How does a protein grip a surface that is oily in one place and charged in the next? This site sets tryptophan and proline beside lysine, arginine and acidic side chains, so a binder must cover nonpolar surface while leaving polar groups with partners. Our target is F420H2 dehydrogenase from Methanosarcinaceae, possibly a single domain of it, and our binder is a nanobody. All structures and outcomes here come from a computer prediction, and real binding may differ.

The target: MADCDLCGIALPTLVPVKVYKPKYAHSYPQGMWQGLCELCVSAAIRTKEEQTRTGSCGTAGTCQLCSSIERLYGVHISRPSFSQGEEKDTVYLCSRCLNSISDAKGEWDRDKAEHSHEHITRGHTVH

The starting nanobody: QVQLVESGGGLVQAGGSLRLSCAASGSTLGILTRGWYRQAPGKERELVAAISRSGSTNYADSVKGRFTISRDNAKNTVYLQMNSLKPEDTAVYYCNFERAYSGPSGVEAITYWGKGTPVTVSS

Predicted complex (target, then binder):
């Protein structure tokens, strides 16, 4: 079990995302691996699609995934809440992180599709 | 297991061009990053260029405008076109693929390296 790096929900599996962090670029020039839950990935992709459609410039600030000072875009997520099961929040991510999440989603979906084909052939297993 | 095979290195005069290829064999599911590093004698290995599966690229400042990375997802192959070569580009060039998966302690990574292909640029 590990926590989603955006919403904090503990899950047995998380989507791997490689996040470029300028502070660590000497040792990790291509970025560092992080884990996000599927809901946060979907929320980030919705924000990326909206930004592409509207051409929004975003708001200056510190990215909540890579800590870079960039133009940021609001990602609407749900956090775990022991009183209500969930609580809504907005995290602000730069476009580089949104793009990294989109690439990760593509790889994640391909991996799931490969496993789904195996299950179709095994659906007739013996008693 | 992923195995990486580089080709296309060699000896070239300054101002010349080379095209490096890196072919991956085995399962490439979950490979998110593909790239080229280089290491000159007595120096640290440095990133030269990287490309994502979707085609997003990143280049070292020293090679921008001269080198172009590309990929062929169907062949699991990554290319580095090196133009306007300088003696400072002399190094062993290494292909790098990286995959990740979700383990018990979170995301874990496996890094694959080729054996390297030497490039020598003479003046």
């Amino acid at each position: 079990m590990a926590d989603c790096d955006l919403c904090g929900i503990a899950l047995p599996t998380l989507v791997p995302v490689k996040v470029y962090k300028p502070k660590y670029a000497h040792s990790y020039p291509q970025g560092m691996w992080q884990g996000l839950c599927e809901l946060c990935v979907s929320a980030a992709i919705r924000t990326k699609e909206e930004q592409t459609r509207t051409g929004s410039c975003g708001t200056a600030g510190t990215c909540q995934l890579c800590s870079s000072i960039e133009r940021l875009y609001g990602v609407h997520i749900s956090r775990p809440s022991f009183s209500q099961g969930e609580e809504k929040d907005t995290v602000y991510l730069c476009s580089r992180c949104l793009n990294s999440i989109s690439d990760a989603k593509g790889e994640w979906d391909r991996d799931k599709a490969e496993h789904s084909h195996e299950h179709i052939t095994r659906g007739h297993t013996v008693h | 297991q992923v195995q990486l095979v580089e080709s296309g290195g060699g000896l070239v005069q300054a101002g010349g061009s080379l095209r490096l290829s890196c072919a991956a064999s085995g399962s490439t599911l979950g490979i998110l990053t593909r790239g080229w590093y280089r290491q000159a004698p007595g120096k640290e290995r440095e990133l030269v260029a990287a490309i994502s599966r979707s085609g997003s690229t990143n280049y070292a400042d020293s090679v921008k405008g001269r080198f172009t990375i590309s990929r062929d997802n169907a062949k699991n192959t990554v290319y580095l076109q090196m133009n306007s070569l300088k003696p400072e580009d002399t190094a062993v060039y290494y292909c790098n693929f990286e995959r990740a998966y979700s383990g018990p302690s979170g995301v874990e990574a496996i890094t694959y390296w080729g054996k390297g292909t030497p490039v020598t640029v003479s003046s």

Residues are numbered sequentially along each chain, without an antibody numbering scheme. Each design is built on and compared with the template, the best design so far.

Do L32F and V107P together improve binding? The binder's Leu32, in CDR1, rests against target Trp33 and Glu107, and its Val107, in CDR3, against Pro16, Trp33 and Gln34.

Result: No, predicted binding is far worse, and the template stays. No reliable pose emerges. Phenylalanine may crowd the site, or proline may distort the loop; the pair cannot tell us which.

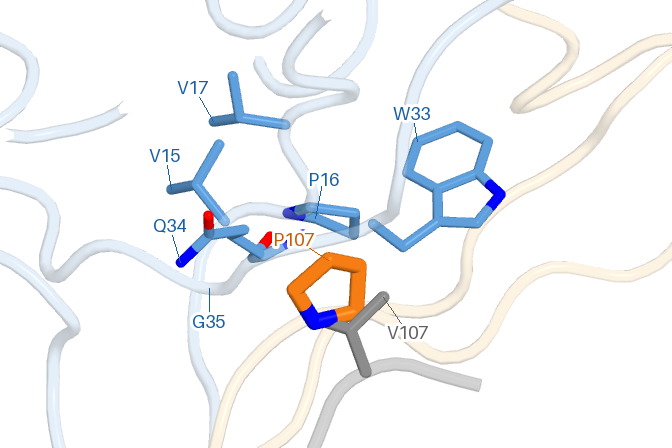
V107P, overlaid on the earlier pose, near target Pro16, Trp33 and Gln34, with the old side chain gray, the new one orange and target residues blue. Each close-up shows one of several predicted models, with close polar atoms joined by dashes; a bond that most other predictions lack is treated as absent in the text.

Is A50H favourable or unfavourable? Ala50, in the binder's CDR2, lies against target Gln30.

Result: Neither; it looks neutral in the prediction and is not kept. Histidine touches the same glutamine, which suggests room for a ring here, though this one brings no evident gain.

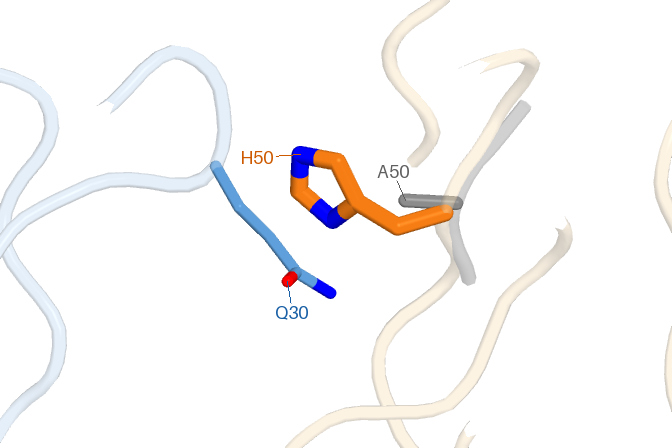
A50H beside target Gln30.

Is the pair L29V and V107N bad news? The binder's Leu29, in CDR1, leans on target Glu114, while Val107 covers Pro16, Trp33 and Gln34.

Result: Yes, predicted binding suffers badly, and both are dropped. The complex has no dependable pose. A polar amide may suit the proline and tryptophan surface poorly, but shortening residue 29 could also contribute.

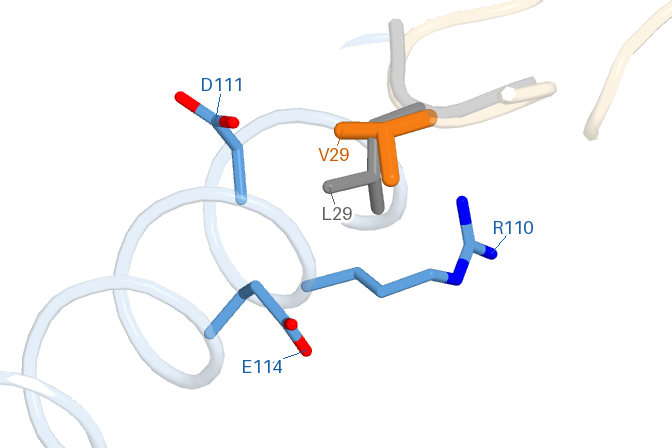
L29V, overlaid on the earlier pose, near target Arg110, Asp111 and Glu114.

How does G30K change binding? Gly30, in the binder's CDR1, has no lasting contact with the target.

Result: It sharply erodes predicted binding, so glycine stays. With no trustworthy pose, contacts offer no explanation. Perhaps the loop needs a backbone shape that glycine adopts easily, or lacks room for a side chain.

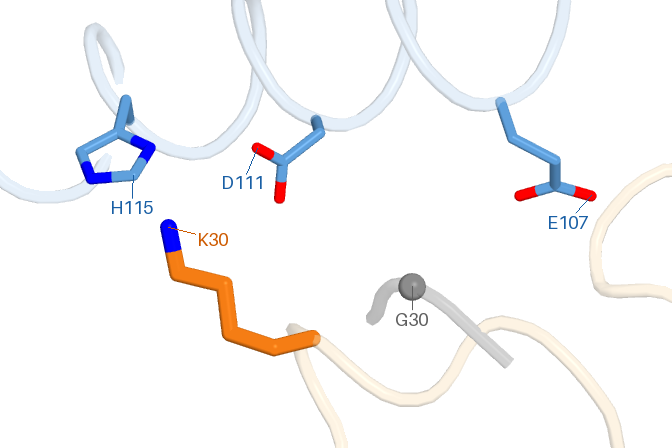
G30K near target Glu107, Asp111 and His115.

Does S102N improve binding? Ser102, in the binder's CDR3, sits against target Thr13 and hydrogen-bonds to the backbone of Leu14.

Result: Yes, predicted binding improves, and S102N enters the template. Asparagine keeps the same contacts, so they do not explain the gain. Its longer amide may simply meet the backbone at a better angle.

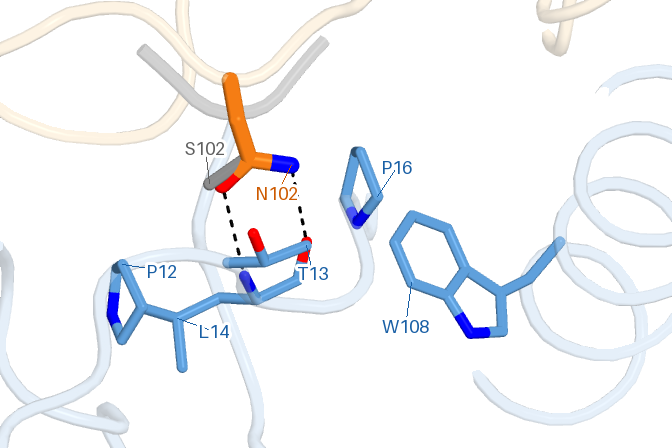
S102N beside target Thr13 and Leu14.

Are S52A and A100S, taken together, favourable or unfavourable? The binder's Ser52, in CDR2, hydrogen-bonds to target Asp103, and its Ala100, in CDR3, nestles against Pro16 and Trp33.

Result: Strongly unfavourable in the prediction, and neither is kept. No convincing pose is found. One substitution removes a bonding hydroxyl and the other puts a hydroxyl against nonpolar rings; either could be costly.

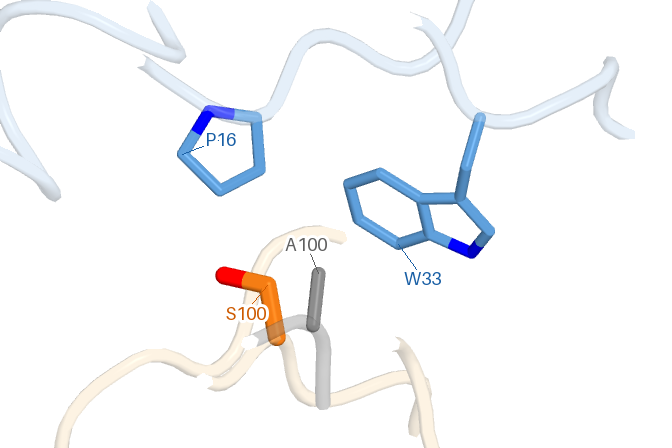
A100S, overlaid on the earlier pose, beside target Pro16 and Trp33.

Is T33E bad news? The binder's Thr33, in CDR1, lies against the positively charged target Lys18.

Result: Yes, predicted binding suffers, and threonine stays. The glutamate only grazes Lys18 and Gln30, and binder Leu29 loses contact with target Arg110. Binder Glu98 pairs with that lysine from the start, so a second acid may lose its water without gaining a partner.

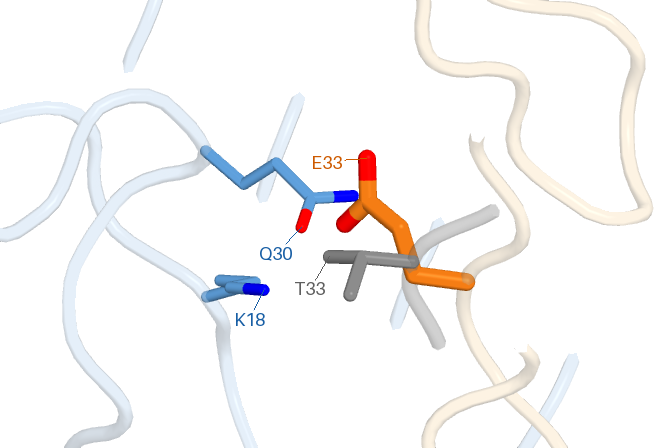
T33E near target Lys18 and Gln30.

How do L32G and S52T change binding? In the template, binder Leu32 touches target Trp33, Ala104 and Glu107, and Ser52 bonds to Asp103.

Result: They boost predicted binding, and both join the template. Gly32 hardly reaches Trp33, and Thr52 has no stable contact, but the pose shifts. Binder Ile31 now settles against target Pro16, Trp33 and Trp108, while Leu29 gives up Arg110 and Glu114, and Thr33 gives up Lys18. Removing leucine's bulk plausibly lets isoleucine reach that nonpolar patch, although neither substitution is tested alone.

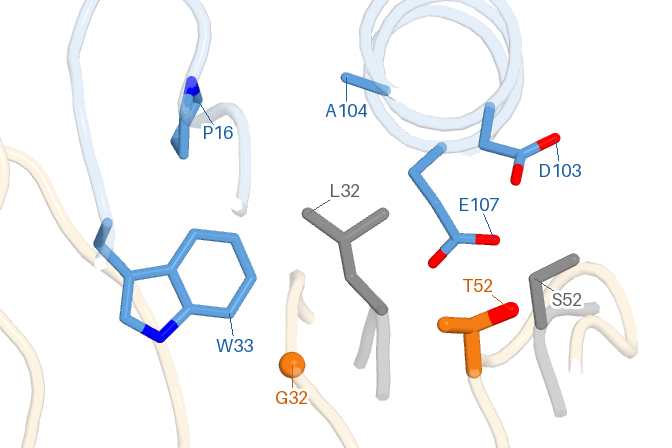
L32G and S52T with target Pro16, Trp33, Asp103, Ala104 and Glu107.

Do G30Y and V107T improve binding? Binder Gly30 now brushes target Asp111, and Val107 lies on Pro16, Gln34 and Gly35.

Result: No, predicted binding is much worse, and the template is unchanged. The pose becomes uncertain. Tyrosine may disturb CDR1 as lysine seems to, and threonine, though shaped like valine, makes a nonpolar contact more polar.

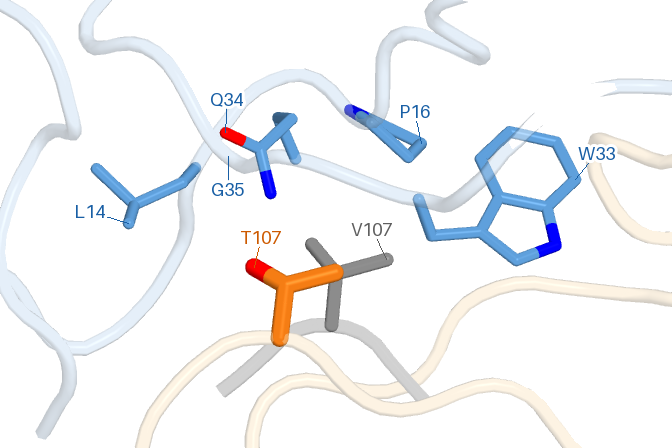
V107T near target Pro16, Trp33, Gln34 and Gly35.

Is the combination of N102S and A109G favourable or unfavourable? Binder Asn102 touches target Thr13 and bonds to the Leu14 backbone; Ala109, also in CDR3, just skims Trp33.

Result: Predicted to be very unfavourable, so both are discarded. Serine keeps the hydrogen bond but loses Thr13, and glycine still skims Trp33. Undoing the earlier gain probably costs something, and glycine may also loosen the loop.

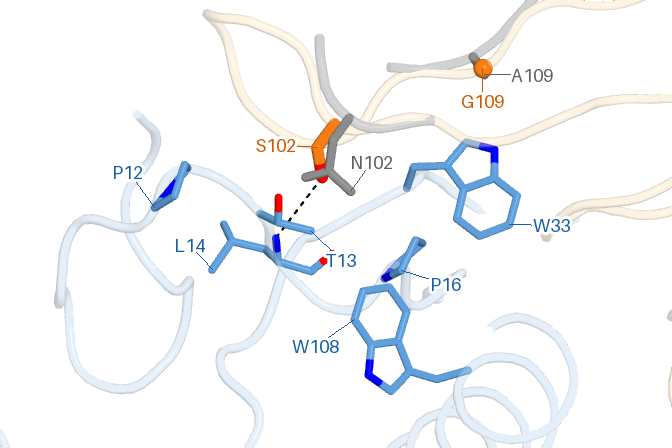
N102S and A109G with target Thr13, Leu14, Pro16 and Trp33.

Is N58H with N102S bad news? The binder's Asn58, in CDR2, lightly touches target Pro29 and Gln30, while Asn102 holds Thr13 and Leu14.

Result: Yes, predicted binding falls, and neither is adopted. His58 bonds to the Pro29 backbone, and Ser102 keeps both partners. Binder Leu29 regains target Glu114 and binder Pro104 bonds to Met1, but binder Ser54 loses its backbone bond to target Glu107, and Val107 leaves Gly35. The return to serine may account for the decline, leaving histidine's own effect unclear.

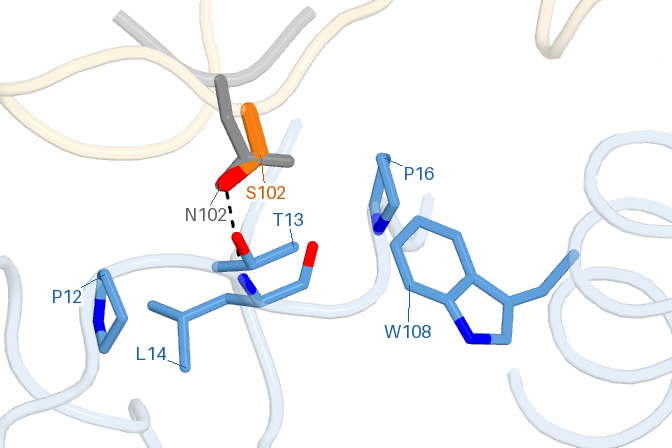
N102S beside target Thr13 and Leu14.

How do G30N and G106R change binding? Binder Gly30 is at the edge of target Asp111, and Gly106, in CDR3, scarcely meets Ala2.

Result: They severely erode predicted binding, and both glycines stay. Asn30 only brushes target Arg110, Arg106 only brushes Ala2, and the backbone bond from binder Ser54 to target Glu107 disappears. The loops probably give up backbone freedom for little in return.

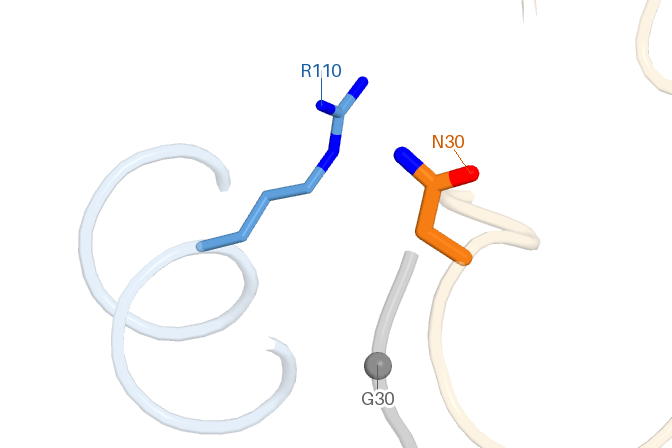
G30N near target Arg110, with the earlier binder overlaid on the new pose.

Do L29I and A50Y improve binding? Binder Leu29 now makes only glancing contact with target Glu114, as does Ala50 with Gln30.

Result: Yes, predicted binding rises, and the template takes both. Ile29 remains marginal, whereas Tyr50 lies firmly on Gln30. Binder Tyr37 gains contact with target Pro29, and Thr52 with Glu107. The broad ring may fill a gap, but the credit belongs to the pair, especially as histidine at 50 is neutral in an earlier template.

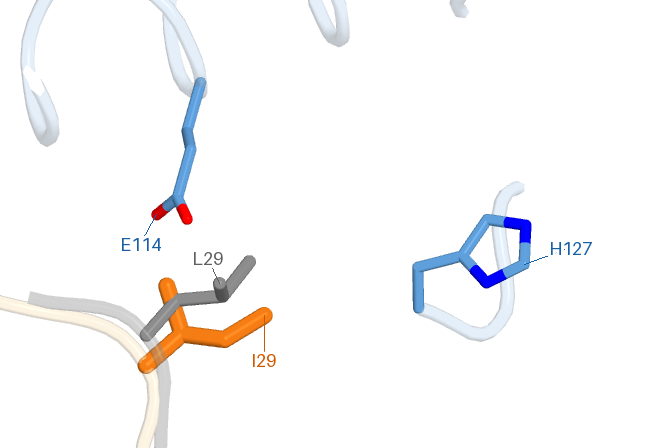
L29I near target Glu114 and His127.

Are R53H and N102F together favourable or unfavourable? The binder's Arg53, in CDR2, forms a salt bridge with target Glu114 while lying against the like-charged Arg110. Asn102 holds Thr13 and the Leu14 backbone.

Result: Highly unfavourable by prediction, so the template stands. His53 touches Arg110 and Glu107, bonding to the latter through its backbone, but the salt bridge is gone. Phe102 lies on Leu14 and Pro16 without a hydrogen bond. Binder Val107 trades Gly35 for Trp33, Thr52 leaves Glu107, and Glu98 loses its bond to Trp33. The new packing apparently cannot repay the lost polar interactions.

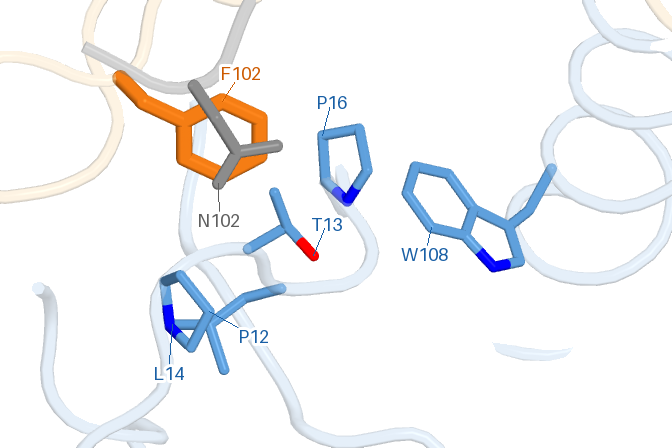
N102F beside target Thr13, Leu14 and Pro16.

Is A100F bad news? The methyl group of binder Ala100 sits against target Pro16 and Trp33.

Result: Yes, predicted binding drops steeply, and alanine stays. No credible pose remains. A nonpolar patch might seem to invite a ring, but this space probably fits little more than a methyl group.

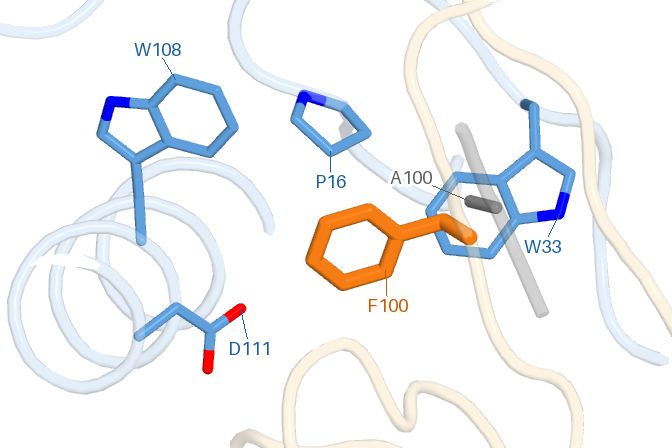
A100F near target Pro16, Trp33, Trp108 and Asp111.

The best design overall carries L29I, L32G, A50Y, S52T and S102N. It is predicted to bind far better than the start, with a confidently modelled interface.

Its sequence: QVQLVESGGGLVQAGGSLRLSCAASGSTIGIGTRGWYRQAPGKERELVAYITRSGSTNYADSVKGRFTISRDNAKNTVYLQMNSLKPEDTAVYYCNFERAYNGPSGVEAITYWGKGTPVTVSS

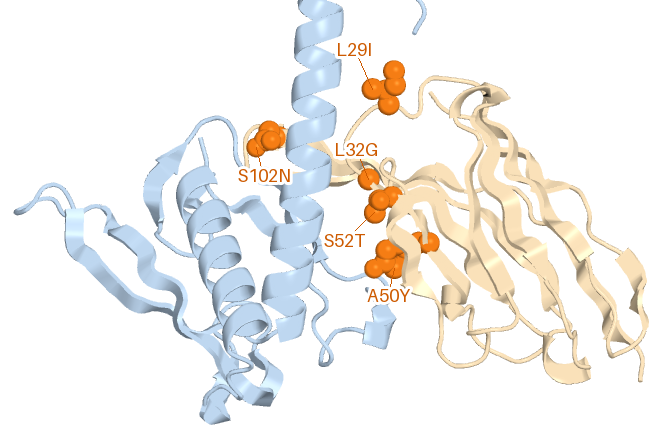
The final complex, with the target pale blue, the binder pale orange and side chains that differ from the start as orange spheres.

So what does this target want? The predictions favour compact nonpolar side chains around its Pro16 and Trp33: binder Ile31, which also reaches Trp108, along with Ala100, Val107 and Ala109, and with glycine at 32 apparently making room. Over target Pro29 and Gln30, they favour the larger side chains of binder Tyr37, Leu47 and Tyr50.

Around that core, they favour well-placed polar partners. Binder Glu98 pairs with target Lys18 and bonds to Trp33, Thr33 bonds to Lys18 and Gln30, and Asn102 to the Leu14 backbone. Thr52 and Ser54 bond to target Glu107, and Arg53 bridges to Glu114.

The predictions argue against lysine at binder position 30, bulk at 100, an acid at 33 and a return to serine at 102. On the weaker evidence of paired substitutions, they also discourage other replacements for Gly30, replacing Val107 with proline or a polar residue, and trading salt bridges and hydrogen bonds for extra packing.